# Engineering an antibody Fv against a YCII-related protein

The target is the YCII-related domain-containing protein of Gordonia amarae.

Target sequence: MTFLLVNTLRADASGDARTEFRDAHIAHVQRNVESGLVTSLSRLFDTDGTTLIGGHFLLDTDSAAAAQAFYEQDPYVREGIWESTLMAKAEIVTPGAPPPPAVS

Starting Fv, with its heavy chain (HC) and light chain (LC) each numbered sequentially: VH: EVQLQQSGADLVKPGASVKLSCTASGFTFTKYYMHWVKQRPEQGLEWIGRINTNNGETKYDPKFQGKATITTDTSSNTAYLQLSSLTSEDTAVYYCASSNILTLYGMEYWGQGTSVTVSS VL: DIQMTQSPASLSASVGETVTITCRASGNVGDDLAWYQQKQGKSPQLLVYSINKLADGVPSRFSGSGSGTQYSLKINSLQPEDFGSYYCQHSLVTPWTFGGGTKLEIK

Folding the sequences together gives this model.
């Protein structure tokens, strides 16, 4: 099982307001990529694809406490850059797998 | 020491293809995007596209779709730019450059450039 | 696609002067904005990233500023080695377009 985080930027932070904390945020993400906790991440944009509105993470853990700690240790949380977060435990489903080969 | 070593200059005929190479050393190749940038004589820089060296995904400026193909060989830490159906507009210096996939702080390392001349 | 409009196209200044180069984006690029320096006959080099962060080895007389769609590169106390071309670039979404460039000539 995996934890999914979808973080929404504060309305006035989609531009340059987060620049002061970006280095620390990236260092936090990088450490957790290197440890194997973060297995996927995305920058989220509006439907026109031109405005950054948030970030997404998949965390390889069954521990809600570990997922919560990752979230709380993010400088963007501490500094209020992430306005809100959806956190959920997820089962990853891979649709459209090819049918098994015919028995020969 | 980080290096991006590019292949040597090419003189080619219109309508032909050319394949340029860029070999990286001094950093973990699969942690970087490899970009290609065009500069015509006395002109500015044009971003052609990039490849994610970890998964092979490419992105191009639309004006280079069908003209440019970017590939890699991760066993030799080498990125390639293939240019097809060459015209005089393709005469330029072509740079490779790398950016860290996670930080996206910009193109941190640059190759020395490869001159391509398309002549009739 | 986001276009980068850079001005001036060329600039002449004396050693010791302060110059400012500007870059305007057709959409908000936030802090995904970099500046490059290209000396005559050389490859470009990263000068500033994330609006105002100096790349390694870049002297403190260079400074970047701006937000949203308006960005500037300032060179205080211009030195002879600063002549060349300067380019802004955004990295928000592909294509990662460059500005048209500014050729800085030292009087």
């Amino acid at each position: 099982m995996t934890f999914l985080l979808v973080n929404t930027l504060r309305a006035d932070a989609s531009g340059d307001a987060r620049t002061e904390f970006r280095d620390a945020h990236i260092a936090h993400v990088q450490r957790n990529v290197e440890s194997g906790l973060v297995t996927s991440l995305s920058r989220l944009f509006d439907t026109d694809g031109t405005t950054l509105i948030g970030g997404h993470f998949l965390l390889d853990t069954d521990s809600a406490a570990a997922a919560q700690a990752f979230y709380e240790q993010d400088p963007y949380v501490r500094e209020g850059i992430w306005e809100s977060t959806l956190m959920a435990k997820a089962e990853i489903v891979t649709p459209g797998a090819p049918p098994p080969p015919a028995v020969s | 020491e980080v290096q991006l070593q590019q292949s040597g200059a090419d003189l080619v005929k219109p309508g032909a293809s050319v394949k340029l190479s860029c070999t990286a050393s001094g950093f973990t190749f699969t942690k970087y995007y490899m970009h290609w940038v065009k500069q015509r004589p006395e002109q500015g820089l044009e971003w052609i596209g990039r490849i994610n060296t970890n998964n092979g995904e490419t992105k191009y400026d639309p004006k280079f779709q069908g003209k440019a193909t970017i590939t890699t060989d991760t066993s030799s830490n080498t990125a390639y730019l293939q240019l097809s159906s060459l015209t005089s507009e393709d005469t330029a210096v072509y740079y490779c450059a790398s950016s860290n996939i996670l930080t996206l702080y910009g193109m941190e390392y640059w190759g020395q450039g490869t001159s391509v001349t398309v002549s009739s | 696609d986001i276009q980068m409009t850079q001005s001036p196209a060329s600039l002449s200044a004396s050693v010791g002067e302060t110059v400012t180069i500007t870059c305007r984006a057709s959409g908000n690029v936030g802090d995904d904005l970099a500046w490059y320096q290209q000396k005559q006959g050389k490859s470009p080099q990263l000068l500033v990233y994330s609006i105002n962060k100096l790349a390694d080895g870049v002297p403190s007389r260079f400074s970047g500023s701006g937000s949203g769609t308006q960005y500037s590169l300032k060179i205080n106390s211009l030195q002879p080695e600063d002549f060349g071309s300067y380019y802004c670039q955004h990295s928000l979404v592909t294509p990662w377009t460059f500005g048209g460039g500014t050729k800085l000539e030292i009087k």

All structures and binding effects described here are predicted by computation, not measured in a laboratory.

## The margins of the interface

The first mutant, LC Ile51 to Val, is predicted to engage the target less strongly than the starting design. In CDR2, the isoleucine grazes target Asp16 and Thr19, whereas valine, one carbon shorter, makes no lasting contact. The lost reach may explain the result, and isoleucine stays.

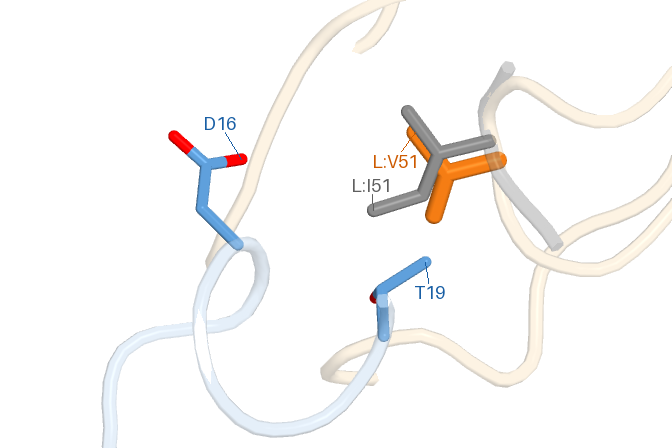
LC Ile51 to Val near target Asp16 and Thr19, with the old side chain gray, the new one orange and target residues blue. Throughout, dashed lines are the polar contacts of just the one model drawn; the discussion ignores those that don't recur across predictions.

Combining LC Ser50 to Thr with LC Ser91 to Asp likely leaves predicted binding neither tighter nor looser. Ser50 lightly touches target Thr19 and Arg22, while threonine rests against Arg22. Position 91 only skims target Arg43, even with a complementary charge, and HC Leu102 loses its contact with target Val33. Neither edit is kept.

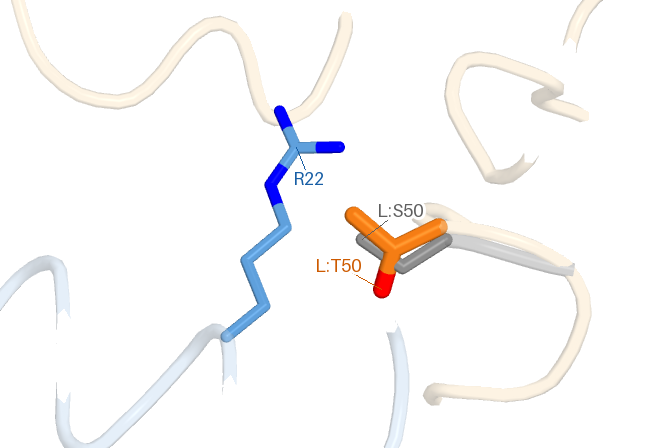
LC Ser50 to Thr beside target Arg22.

For HC Asn100 to Asp, the predicted outcome is a binder on par with the starting design. Neither residue makes steady contact from this CDR3 position, so the added charge has no evident partner. The starting sequence remains the best design so far.

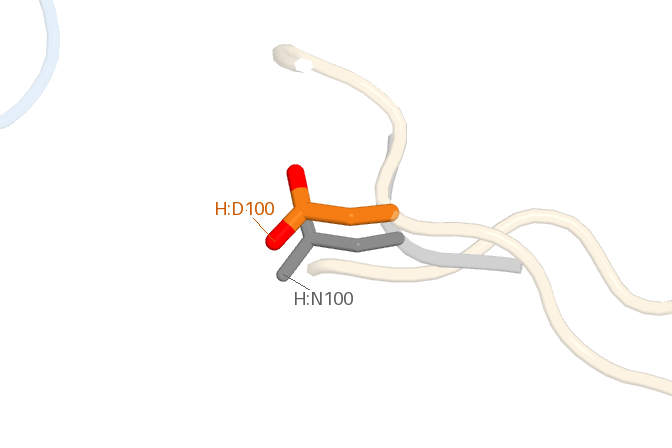
HC Asn100 to Asp, with no target residue near enough to draw.

## The HC loops and their surroundings

The HC Thr103 to Tyr mutant is predicted to engage the target far less strongly than the best design so far. Threonine lies against target Ile26 while its backbone hydrogen bonds to target Arg22. With tyrosine, the complex cannot be modelled reliably. A plausible inference is that this site has no room for an aromatic ring, and the edit is dropped.

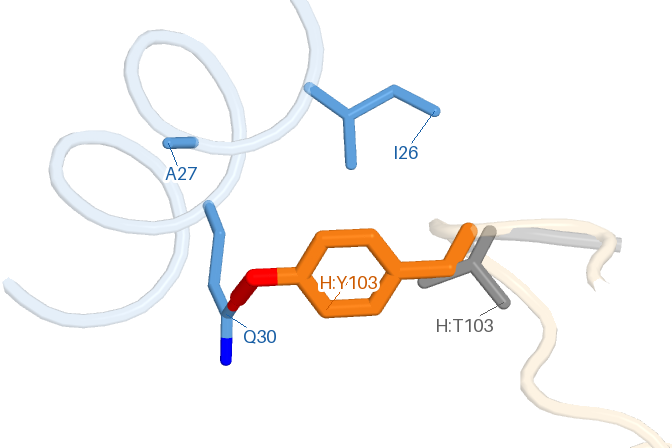
HC Thr103 to Tyr with target Ile26, Ala27 and Gln30.

HC Thr103 to Ser, together with LC Ser91 to Thr, is expected to make a tighter binder. Serine preserves the backbone bond to target Arg22 and the contact with Ile26, and LC Thr91 still only skims target Arg43. Elsewhere, HC Lys31 gains a salt bridge to target Glu34. The local contacts do not explain the gain, and neither edit can be credited alone. Both are carried forward.

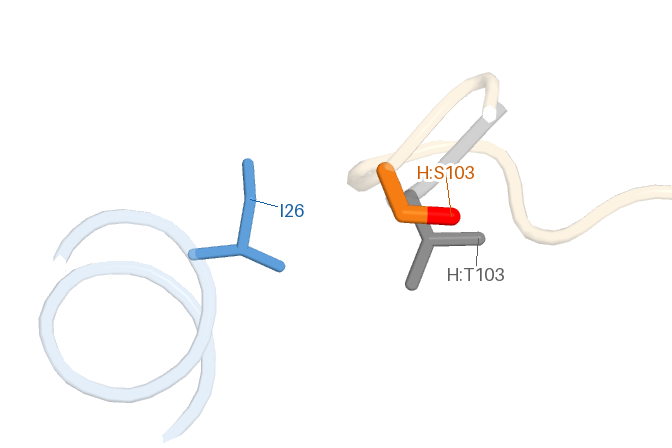
HC Thr103 to Ser against target Ile26.

With HC Thr28 to Ile, HC Thr53 to Ala and LC Thr94 to Val, the computed outcome is binding comparable to the best design so far. None of these positions holds a contact with the target before or after, which probably explains why losing their hydroxyl groups matters little. The threonines stay.

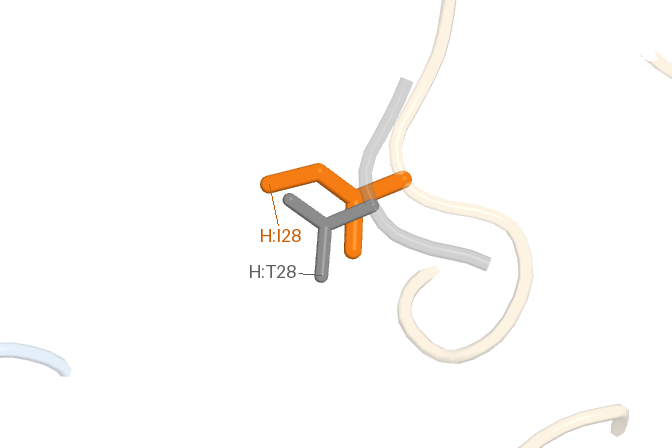
HC Thr28 to Ile, with no target residue close enough to show.

The mutant combining HC Leu104 to Gly, LC Ile51 to Val and LC Thr94 to Val is predicted to bind less strongly. Leu104 lies against target Arg43, whereas glycine merely brushes Arg22. LC position 51 also loses its light touch on target Thr19, and position 94 remains out of contact. Although HC Tyr105 gains a hydrogen bond to the backbone of target Asp23, the lost packing may outweigh it. The edits are discarded.

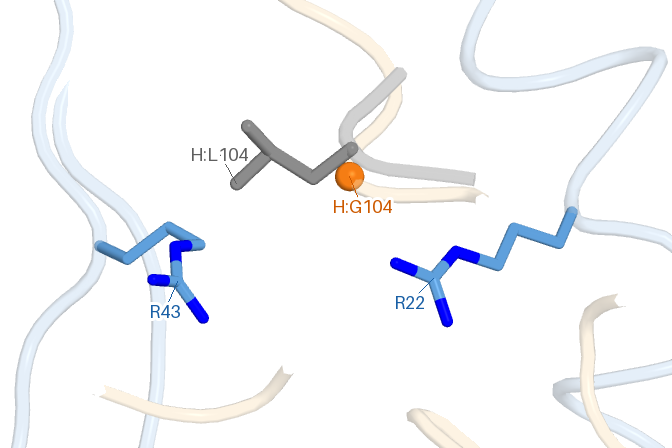
HC Leu104 to Gly with target Arg22 and Arg43.

## LC CDR1 and CDR2

LC Gly30 to Gln is expected to make the binder neither tighter nor looser. Glycine has no stable contact, while glutamine reaches target Leu52, packing against it and hydrogen bonding to its backbone. The cost of ordering and desolvating a flexible polar side chain may cancel these gains. The edit is not kept.

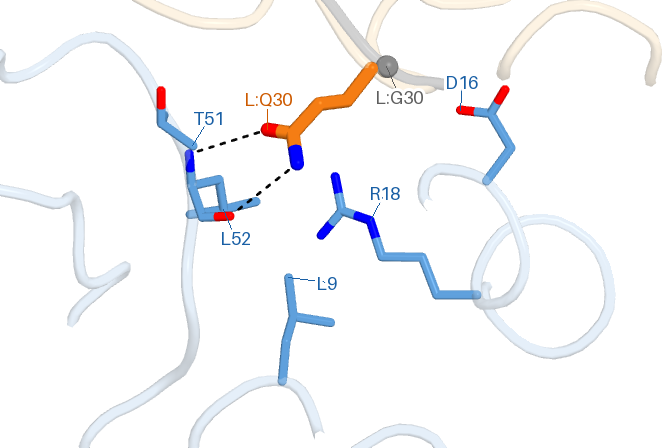
LC Gly30 to Gln among target Leu9, Asp16, Arg18, Thr51 and Leu52.

For LC Asp32 to Val, LC Tyr49 to His and LC Ser50 to His together, the prediction is a far looser binder. Beforehand, Asp32 forms salt bridges with target Arg22 and Arg43, Tyr49 grazes target Asp23, and Ser50 grazes target Thr19 and Arg22. The mutant has no dependable bound structure and is dropped. Losing the carboxylate is a likely cause, although the histidines may contribute.

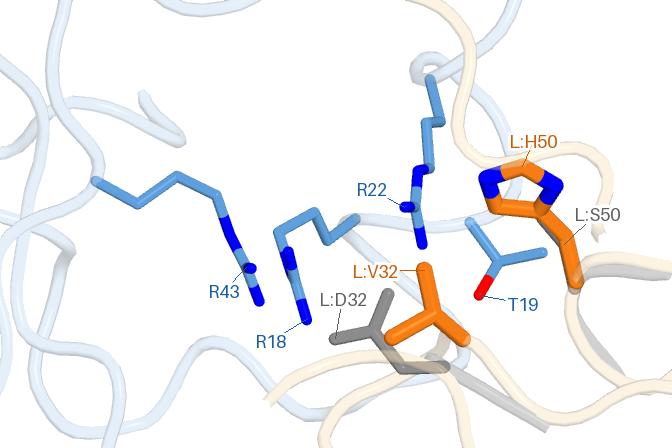
LC Asp32 to Val and Ser50 to His, laid onto the earlier design's pose, with target Arg18, Thr19, Arg22 and Arg43.

## HC CDR3 along the target helix

The mutant pairing HC Ser103 to Thr with LC Ile51 to Val is predicted to engage the target less strongly than the best design so far. HC position 103 keeps its contacts with target Arg22 and Ile26, while LC position 51 again loses target Thr19. HC Tyr105 gains packing with target Ile26, and LC Lys53 gains a salt bridge to target Asp23 and a hydrogen bond to the Thr19 backbone, apparently without compensating. The result agrees with that of Val51 alone, though threonine may share the cost. Neither edit is retained.

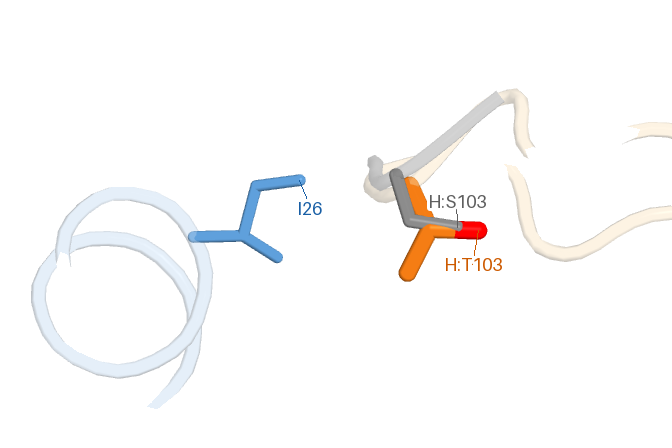
HC Ser103 to Thr beside target Ile26.

HC Leu102 to Ile is predicted to make a tighter binder than the best design so far. Leucine contacts target Gln30, Val33 and Leu41, whereas isoleucine settles along Ile26, Val29, Gln30 and Val33, on successive turns of the helix. Because the two side chains are equal in size and similarly hydrophobic, the benefit probably comes from shape. Ile102 is carried forward, and HC Tyr105 now also meets target Ile26.

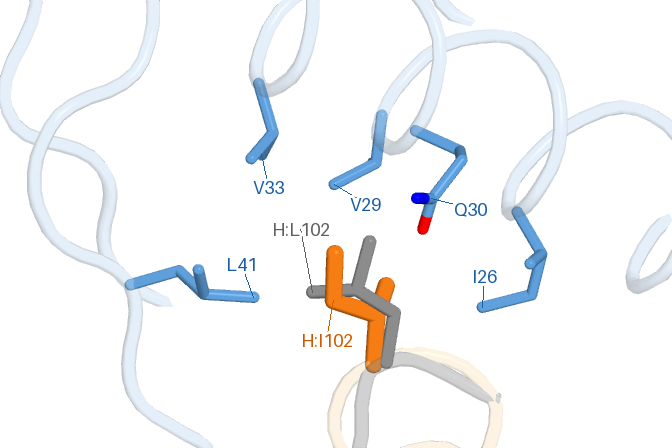
HC Leu102 to Ile with target Ile26, Val29, Gln30, Val33 and Leu41.

## Around target Arg22

For HC Asn100 to His, HC Ser103 to Gly and LC Asp31 to Asn, the computed outcome is far looser binding. Asp31 forms salt bridges with target Arg18 and Arg22, and both packs against and hydrogen bonds to Thr19 and Arg22. HC Ser103 holds target Arg22 and Ile26, while Asn100 just reaches target Gln30. The mutant cannot be placed with confidence and is rejected. Asparagine keeps the shape of aspartate without its charge, suggesting an electrostatic loss, but the HC edits could also disturb their loop.

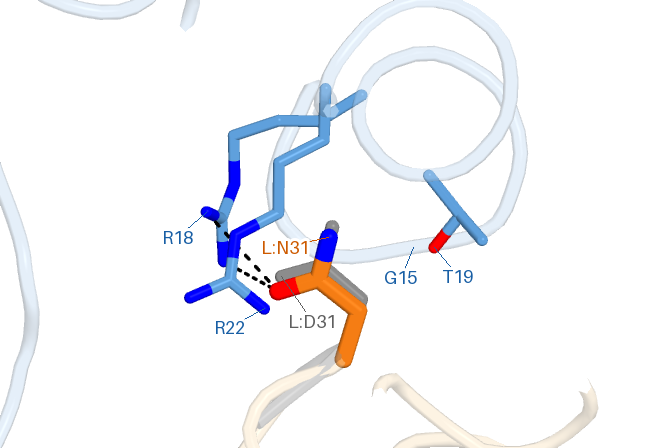
LC Asp31 to Asn with target Gly15, Arg18, Thr19 and Arg22.

The mutant carrying HC Lys31 to Ser, LC Asp32 to Tyr and LC Ser50 to Asp is predicted to bind far less strongly. It removes the charges that pair HC Lys31 with target Glu34 and LC Asp32 with target Arg22. It also puts an acid at LC position 50, where serine lightly touches target Thr19 and Arg22. No reliable complex emerges, these effects cannot be separated, and the edits are dropped.

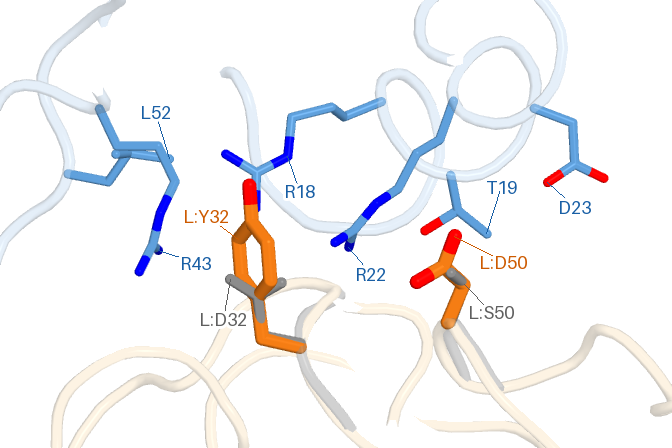
LC Asp32 to Tyr and Ser50 to Asp, laid onto the earlier design's pose, with target Arg18, Thr19, Arg22, Asp23, Arg43 and Leu52.

HC Tyr105 to Ile with LC Asp31 to Gln is expected to make a much looser binder. Tyrosine rests against target Arg22 and Ile26 and hydrogen bonds to Asp23, a bond the isoleucine side chain cannot form. Glutamine likewise cannot replace the salt bridges from Asp31 to target Arg18 and Arg22. Either loss could matter, but the mutant's binding geometry is uncertain. Both original residues stay.

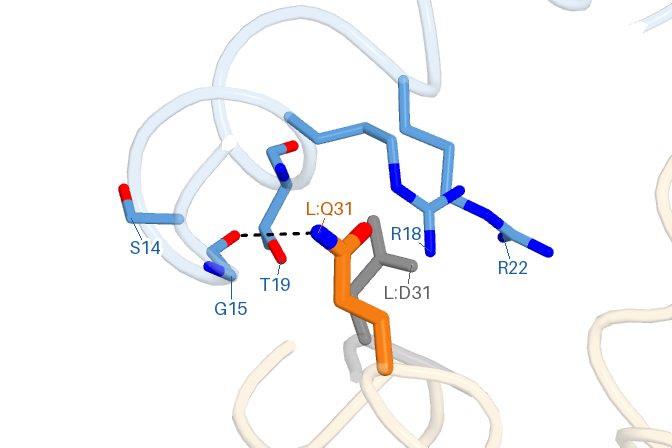
LC Asp31 to Gln with target Ser14, Gly15, Arg18, Thr19 and Arg22.

With HC Tyr105 to Gln and LC Gly30 to Val, the predicted outcome is again a far looser binder. Glutamine retains the hydrogen bond to target Asp23 and the contact with Ile26, but no longer covers Arg22. HC Ile102 also loses target Ile26. Valine adds packing with target Arg18 and Leu52, as does LC Ile2 with target Thr50. Loss of the aromatic ring against arginine is a reasonable explanation, though valine is not tested alone. Neither edit is kept.

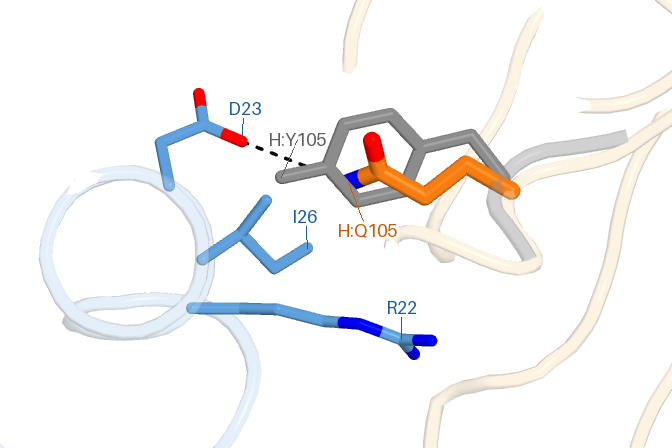
HC Tyr105 to Gln with target Arg22, Asp23 and Ile26.

## The LC surface facing target Ser14 to Asp23

The mutant combining LC Gly30 to Leu, LC Tyr49 to Arg and LC Lys53 to His is predicted to engage the target more strongly than the best design so far. Leucine reaches target Ser14, Gly15 and Leu52, where glycine makes no steady contact. At framework position 49, a hydrogen bond to target Asp23 becomes a salt bridge. Histidine keeps the packing of lysine against target Thr19 and adds a hydrogen bond to it.

Nearby, LC Asp31 gains packing with target Gly15 and Arg18 but loses a hydrogen bond to Thr19, which now bonds to the LC Ser50 backbone. HC Ile102 loses target Ile26. Each edit plausibly helps, but none is isolated, and all three are carried forward.

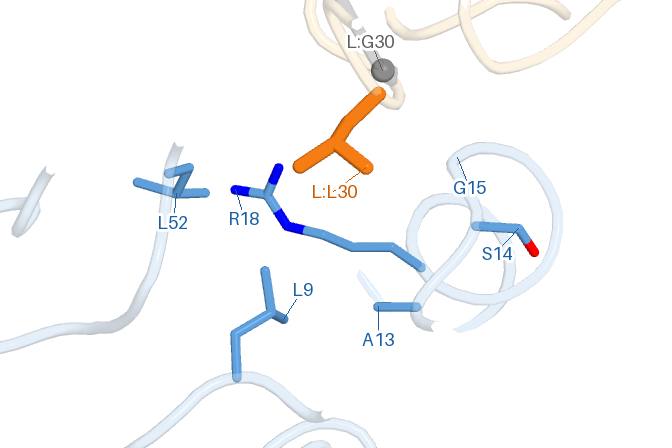
LC Gly30 to Leu among target Leu9, Ala13, Ser14, Gly15, Arg18 and Leu52.

LC Ser50 to Glu is predicted to make a far looser binder than the best design so far. The backbone hydrogen bond to target Thr19 gives way to packing and a salt bridge with Arg22, but the new carboxylate also lies close to target Asp23. HC Tyr105 loses its packing with target Arg22 and Ile26, as does LC Asp31 with target Arg18. HC Ile102 does regain target Ile26, and LC Asp31 its hydrogen bond to target Thr19. Charge repulsion and disturbed packing probably outweigh these gains, and serine stays.

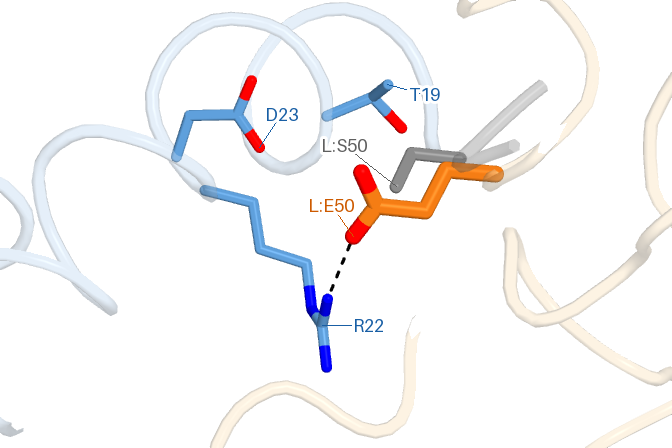
LC Ser50 to Glu with target Thr19, Arg22 and Asp23.

## The whole interface

The best design overall carries HC Leu102 to Ile and Thr103 to Ser, with LC Gly30 to Leu, Tyr49 to Arg, Lys53 to His and Ser91 to Thr. It is predicted to bind far more strongly than the starting design, and its interface is modelled with confidence.

Final sequence: VH: EVQLQQSGADLVKPGASVKLSCTASGFTFTKYYMHWVKQRPEQGLEWIGRINTNNGETKYDPKFQGKATITTDTSSNTAYLQLSSLTSEDTAVYYCASSNIISLYGMEYWGQGTSVTVSS VL: DIQMTQSPASLSASVGETVTITCRASGNVLDDLAWYQQKQGKSPQLLVRSINHLADGVPSRFSGSGSGTQYSLKINSLQPEDFGSYYCQHTLVTPWTFGGGTKLEIK

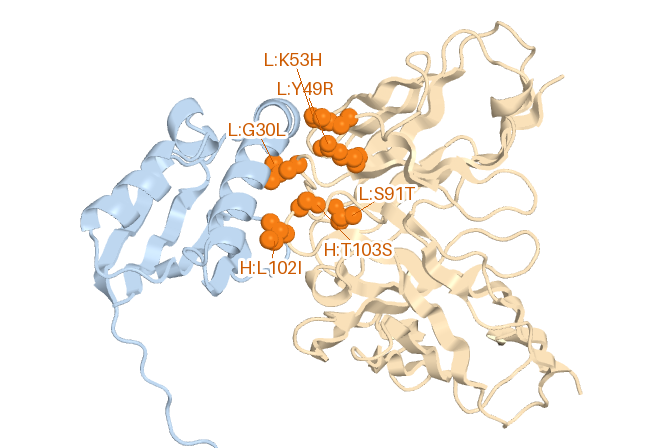
The final complex, with the target pale blue, the binder pale orange and side chains that differ from the start as orange spheres.

The predictions favor a binder that matches the target's charges position by position. Aspartates at LC 31 and 32 meet the cluster of target Arg18, Arg22 and Arg43, while arginine at LC 49 pairs with target Asp23. A small polar residue at LC 50 and histidine at LC 53 suit the surface around target Thr19.

Around these charges, the models favor closely fitted packing. Along the target helix, that means isoleucine at HC 102, a small residue such as serine at HC 103, and tyrosine at HC 105. HC Leu104 covers target Arg43, LC Leu92 and Val93 meet target Phe45, LC Leu30 reaches target Leu52, and LC Ile51 rests on target Gly15.

The clearest things to avoid, each predicted to weaken binding on its own, are a bulky ring at HC 103, valine at LC 51, and glutamate at LC 50 beside target Asp23. With less certainty about the individual edits, the combined mutants also argue against neutralizing LC Asp31 or Asp32, removing the HC Leu104 side chain, or giving up the ring of HC Tyr105.